# Changing a minibinder against arylalkylamine N-acetyltransferase

The target is arylalkylamine N-acetyltransferase from Tenebrioninae.

Target sequence: MENQILAINDDGSIQYQQLTSKYLEGACEVTKKTVFTSGTMCRFLGVPEDEDALAELTQISRTAAKDGVSVIAIDKTTDKVVAVAINKFLQKSQPFFENFRKTFKNPKSLKIIDFITSSDDHCDLFEHCKVDCLMEILFLGTLPEYRKKGIAKKLCELSVDVAQKLYDGVNVKKCVDGKDLTLEPVPKVVYAIFVSFISQRIGKELGFEIAAERSNRRLELMGQVFENPNSETATTTIEYKMLGKN

Starting binder sequence: MKLNKNIKEMSKEELEEYLQALYSEIKKTYKLMKETEDDDILYDASEFYEKLMDEAAEVYELLYGKPFIPF

Computed backbone of the complex, before any changes:
Amino acid sequence: MENQILAINDDGSIQYQQLTSKYLEGACEVTKKTVFTSGTMCRFLGVPEDEDALAELTQISRTAAKDGVSVIAIDKTTDKVVAVAINKFLQKSQPFFENFRKTFKNPKSLKIIDFITSSDDHCDLFEHCKVDCLMEILFLGTLPEYRKKGIAKKLCELSVDVAQKLYDGVNVKKCVDGKDLTLEPVPKVVYAIFVSFISQRIGKELGFEIAAERSNRRLELMGQVFENPNSETATTTIEYKMLGKN
Amino acid sequence: MKLNKNIKEMSKEELEEYLQALYSEIKKTYKLMKETEDDDILYDASEFYEKLMDEAAEVYELLYGKPFIPF
């Protein structure tokens, strides 16, 4: 199989491609340094200061990458991953996060899983969209020195393009662990939980629809109650884009 | 607005006043993020919003002994 270069930026310094085994550890490191270090909930819970929590959460990224539908941005001058969209198929009969609940021991990691999974309480996307397989943009992270270059939006756009190719019957999946990947499962919808205004703006610009919206004024994670009663807050949105016929 | 005041040295009344000032600035900053069409302003305001929320979370926990949602 040839390289799956998906895009190059205007000056040729940033190459976008599907994640492959060569870049797997670099992509996982980016999620660790961005999503699990700078992400609001991870930062609030003290995850960046807890190497065991970081290691546990990074296992989610590594496991999700095995679906072969993740997308990366590479700095051509260093040959290093600088941004990633970790994408994963979701099917109703195969609960992905329960395996981590059974194996993770760190309370911070368990609270992050609870935060991620509790966002689904507002909408059953399988029923809402009447589909049996989605592709989730699970983690989206860009290294700080590469921000403000439109990379995150491009990664989301290319993630939708990858899903659309699979929907059209073109097996573009890329092995990261030596295991051959068949075309099935095929996604019918691209889905994301957006927890920031910037990510919600990306969703709007790319034509995602909002299936549900939740206030962030109160959360309960592993029995601990968190509140923000007196401030203006963004919402958490469950957003999707139906894949279409070409 | 200046952040990183010496909040551990503040009285309860000073912390309550500071928290209300933080809430006011959070509201103004979030409104700017929603209304701006300039990407540089958007990203700078988003970074400031996160700093304001982190500071408010610390003050809230000092005042009330409860965890705060920093969204």

Every structure and outcome here is a model's prediction rather than a laboratory measurement.

## E37K

What happens if the binder's loop residue E37, which only grazes the target's R201, reverses its charge to become lysine?

The change is predicted to be neutral, so the starting design remains the incumbent, the best design so far. K37 also just brushes R201, probably too lightly for its charge to matter.

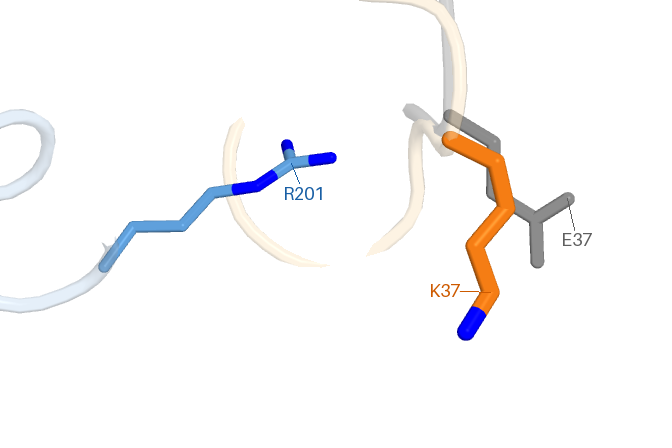
E37K beside the target's R201, with the old side chain gray, the new one orange and target residues blue. Throughout, dashed lines are the polar contacts of just the one model drawn; the text follows the consensus of the predictions, so the two can differ.

## L42F + E50N

On the binder's second helix, L42 rests against the target's F197, I198 and R201, while E50 skims its R43. How do phenylalanine and asparagine fare in their places?

The pair is predicted to be beneficial and becomes the incumbent. F42 keeps leucine's partners, N50 makes no lasting contact, and the binder's E47 gains a salt bridge to the target's K148. The larger ring may cover the hydrophobic patch more fully, though neither change is tested alone.

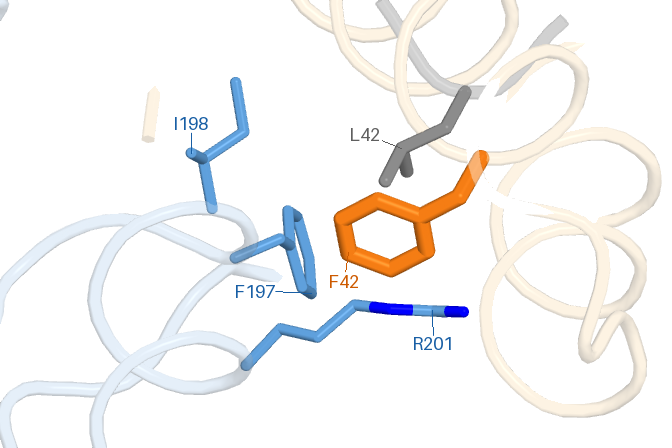
L42F with the target's F197, I198 and R201.

## K27A + Y49L + F71N

The binder's K27, on the first helix, touches the target's E232. Its Y49, on the second, meets F197 and hydrogen-bonds to the backbone of E232 and A234, and its terminal F71 nestles among T40, M41, F115 and N216. What follows when all three shrink?

The prediction is strongly deleterious, and the incumbent stays. The model cannot place this binder with confidence. Losing both aromatic rings and tyrosine's hydroxyl is a plausible cause, but the blame cannot be divided.

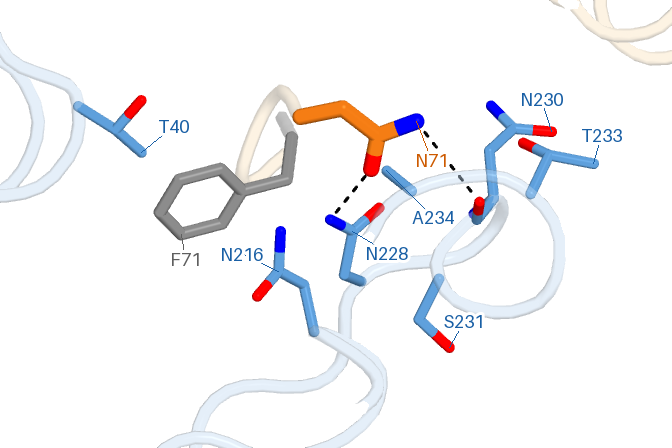
F71N with the target's T40, N216, N228, N230, S231, T233 and A234.

## E47I + I69L + P70I

Can aliphatic replacements serve for the binder's E47, paired with the target's K148, and for two residues of its tail loop? There, I69 lies against the target's M41, F44, L219 and F226, and P70 against T40 and F44.

This step is predicted to be strongly deleterious. The salt bridge disappears and L69 trades M41 for other neighbors, while I70 keeps proline's partners. The lost charge pair or a looser tail could be responsible.

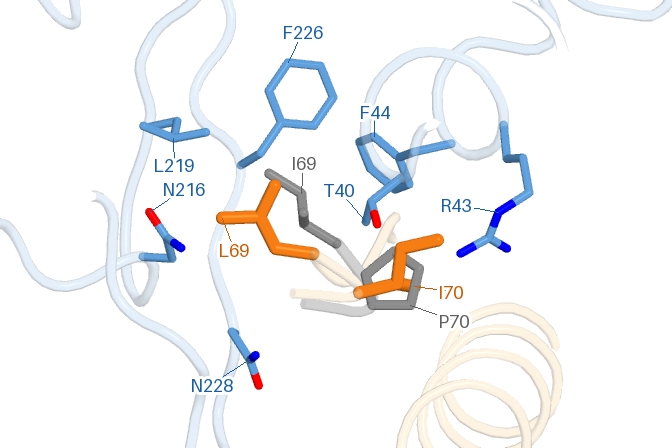
I69L + P70I with the target's T40, R43, F44, N216, L219, F226 and N228.

## E37D

In the incumbent, the binder's E37 has a backbone-mediated hydrogen bond with the target's R201. Does a shorter acid make a difference?

The predicted effect is neutral, leaving the incumbent in place. D37 lacks that bond and hardly reaches R201. As with lysine, the position seems too peripheral to count for much.

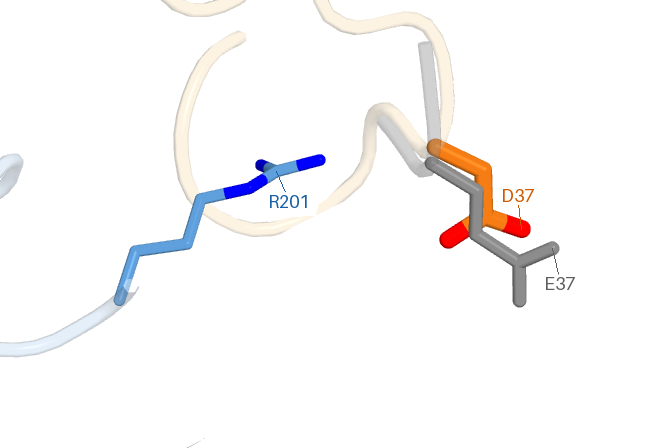
E37D near the target's R201.

## D39H + I69Q + F71N

The binder's D39, on the second helix, forms a salt bridge with the target's R201 but sits near the like-charged E205. What if it becomes histidine while the tail's I69 and F71, which lie against M41 and its hydrophobic neighbors, become amides?

Together the changes are predicted to be strongly deleterious. The binder shifts position, and none of the new residues holds on to the target. Amides probably make poor substitutes on a greasy surface, though the missing salt bridge may contribute.

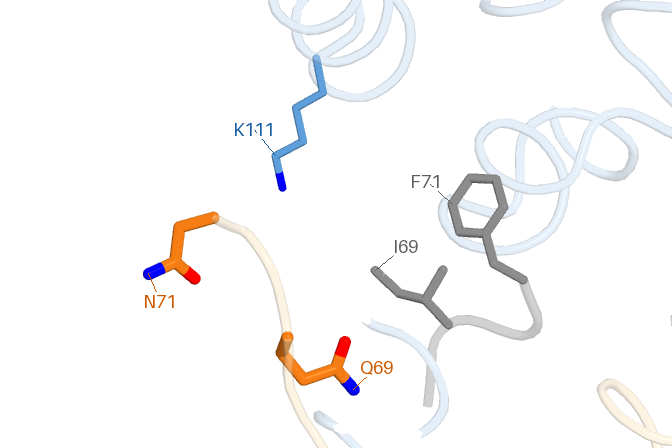
F71N + I69Q with the target's K111, the old binder laid onto the new pose.

## P67K

Near the start of the binder's tail, P67 leans on the target's F44. What does a flexible lysine do here?

This change is predicted to be beneficial and joins the incumbent. K67 touches F226 as well as F44, although the binder's I69 loses a backbone hydrogen bond to N228. Lysine's long hydrocarbon stem may span the aromatic rings better than compact proline can.

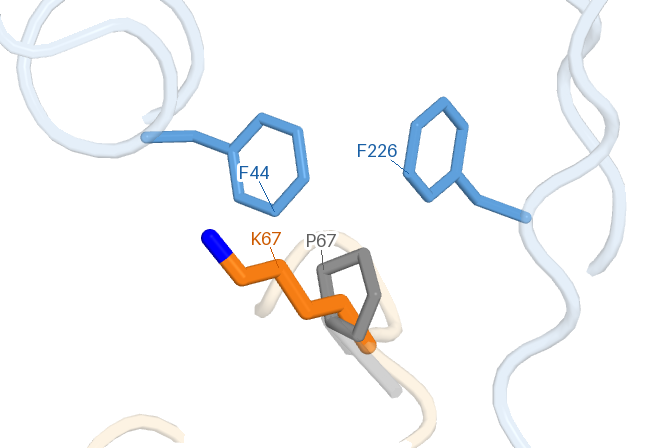
P67K with the target's F44 and F226.

## Y30E + E47Q

The binder's Y30, on the first helix, contacts the target's F197 and E232, and its E47 pairs with K148. What comes of adding an acid at position 30 and removing one at 47?

The result is predicted to be deleterious, so neither change is kept. E30 still touches F197 and hydrogen-bonds to T233, while Q47 has no stable partner. The new bond apparently fails to repay the loss of a ring, a salt bridge or both.

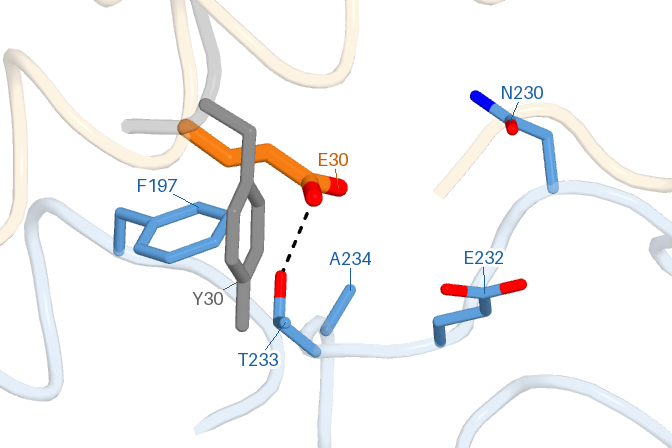
Y30E with the target's F197, N230, E232, T233 and A234.

## K27H + F68N

How does the design respond when the binder's K27, against the target's E232, becomes histidine and the tail's F68, against N228 and P229, becomes asparagine?

A strongly deleterious effect is predicted. H27 loses contact, and N68 merely brushes F44, E227 and P229. The binder's Y23 also leaves P229, and its Y49 loses its hydrogen bonds to E232 and A234, suggesting a looser hold along this whole target loop.

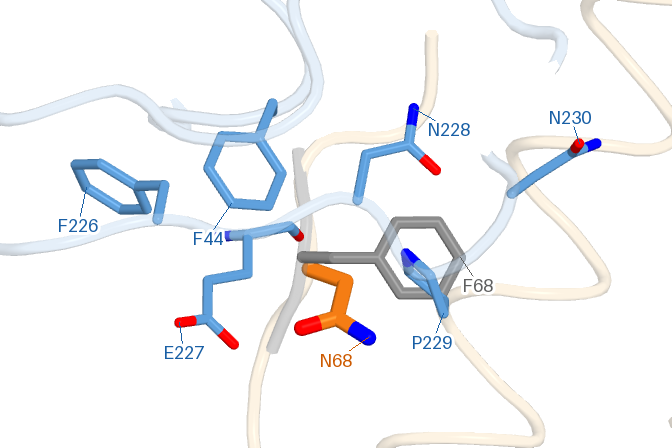
F68N with the target's F44, F226, E227, N228, P229 and N230.

## Y23T + F71D

On the binder's first helix, Y23 covers the target's P229 and N230. Its F71 sits among T40, M41, F115, N216 and L219, with a backbone bond to A234. What do threonine and aspartate offer instead?

They are predicted to be strongly deleterious, and no reliable pose emerges. Putting a carboxylate in a largely hydrophobic pocket is probably costly, although the loss of Y23 could also matter.

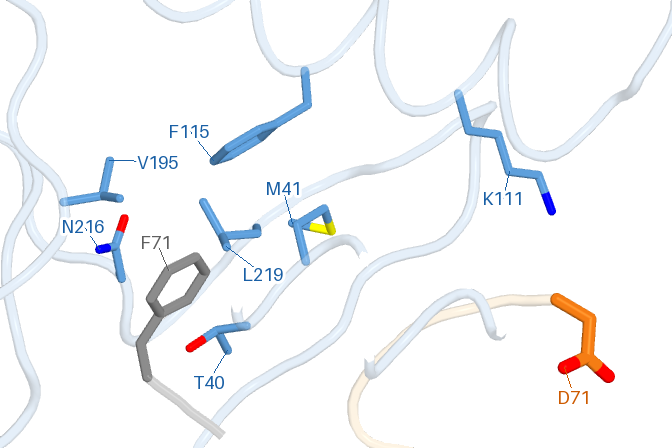
F71D with the target's T40, M41, K111, F115, V195, N216 and L219, the variant laid onto the earlier design's pose.

## F68Q

What if the binder's F68, lying over the target's N228 and P229, becomes glutamine with nothing else altered?

Even alone, the change is predicted to be strongly deleterious. Q68 hydrogen-bonds to N228 but gives up P229, as does the binder's Y23. Aromatic rings stack well on proline, and this one likely steadies the target loop in a way that neither glutamine nor asparagine can.

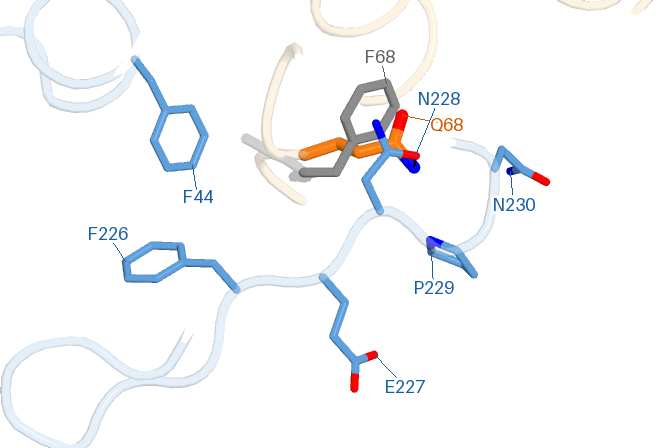
F68Q with the target's F44, F226, E227, N228, P229 and N230.

## D54E + K67R + F68Q

The binder's D54, on the second helix, forms a salt bridge with the target's R43, and its K67 touches F44 and F226. What happens when both lengthen and F68, over N228 and P229, again becomes glutamine?

The combination is predicted to be deleterious, though less severely than F68Q alone, and the incumbent stands. E54 keeps the salt bridge, R67 hydrogen-bonds to the backbone of F44, and Q68 again misses P229. The longer side chains may partly offset the missing ring.

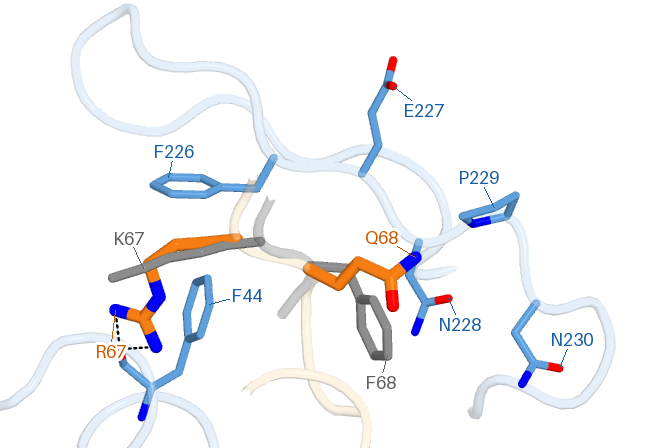
F68Q + K67R with the target's F44, F226, E227, N228, P229 and N230.

## P70A

The tail's P70 fits against the target's T40 and F44. How does alanine compare?

Alanine is predicted to be deleterious. It only grazes T40 and N228, while the binder's K67 slips off F226 and its I69 off L219, despite new backbone bonds at I69. Proline probably supplies both contact surface and a shape that positions its neighbors.

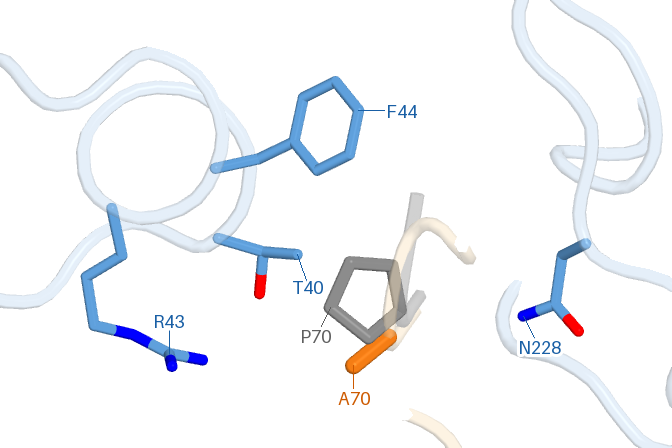
P70A with the target's T40, R43, F44 and N228.

## Y43E + E58D + I69A

On the binder's second helix, Y43 meets the target's K148 and I198, while E58 has no regular partner. What if these become glutamate and aspartate, and I69, against M41, F44, L219 and F226, is trimmed to alanine?

The step is predicted to be strongly deleterious. E43 hydrogen-bonds to the backbone of K148 but leaves I198, D58 stays out of contact, and A69 makes only backbone bonds to E227 and N228. The likely cost is lost hydrophobic contact at position 43, 69 or both.

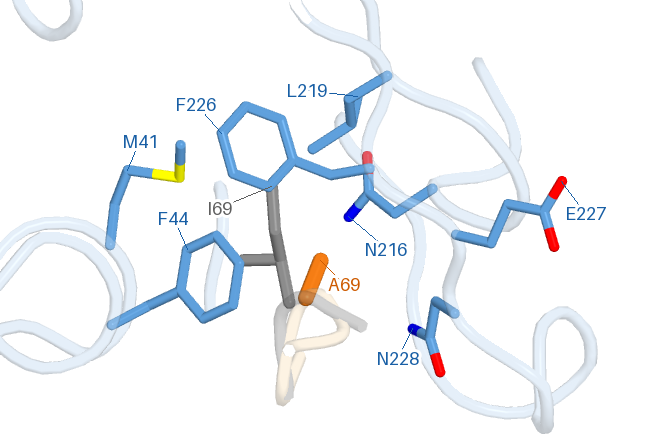
I69A with the target's M41, F44, N216, L219, F226, E227 and N228.

## M33I + D54E + K67R

The binder's M33, on the first helix, touches the target's F197. What if it becomes isoleucine while D54, paired with R43, and K67, against F44 and F226, lengthen with F68 still in place?

This set is predicted to be beneficial and becomes the incumbent. I33 stays on F197, E54 adds side-chain packing to its salt bridge with R43, and R67 leaves F226 but rests on F44 and hydrogen-bonds to its backbone. The binder's M53 also gains N228 and T233. A snugger fit may explain the gain, but no single change can be credited.

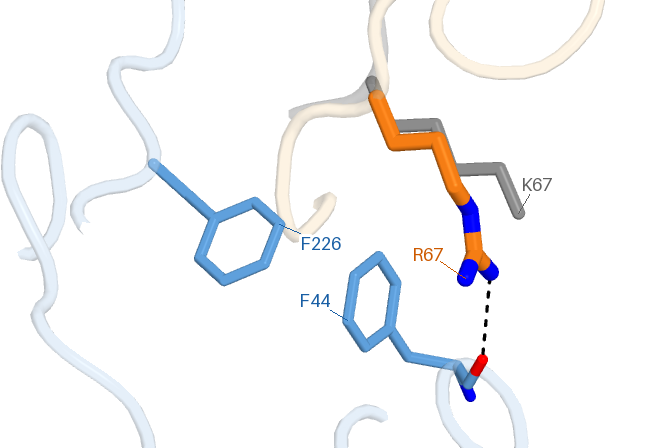
K67R with the target's F44 and F226.

## What the target asks of a binder

The best design overall carries M33I + L42F + E50N + D54E + P67R, a combination predicted to be strongly beneficial relative to the start.

Final binder sequence: MKLNKNIKEMSKEELEEYLQALYSEIKKTYKLIKETEDDDIFYDASEFYNKLMEEAAEVYELLYGKRFIPF

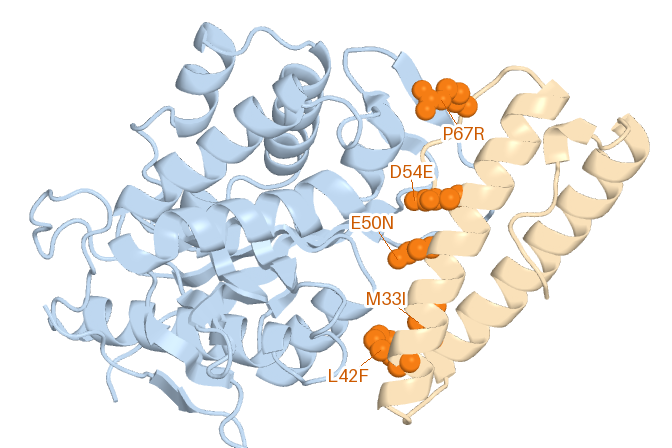
The final complex, with the target pale blue, the binder pale orange and side chains that differ from the start as orange spheres.

The predictions favor a hydrophobic binder tail, with a ring at 68 over the target's P229 and proline at 70 against T40 and F44. Position 67 suits a long, basic side chain beside F44. Isoleucine at 69 and phenylalanine at 71 also appear important for covering M41, L219 and their neighbors, though they are only changed alongside other residues.

On the helices, the favored design covers the target's F197 and I198 with the binder's Y30, I33, F42, Y43 and Y49, while its Y23 and M53 hold the loop around N230. Binder acids at 39, 44 and 54 meet the target's R201, K148 and R43, whereas position 37 tolerates either charge.

The predictions argue against shrinking the tail's hydrophobic residues or making them polar, and against trading an aromatic contact for a hydrogen bond.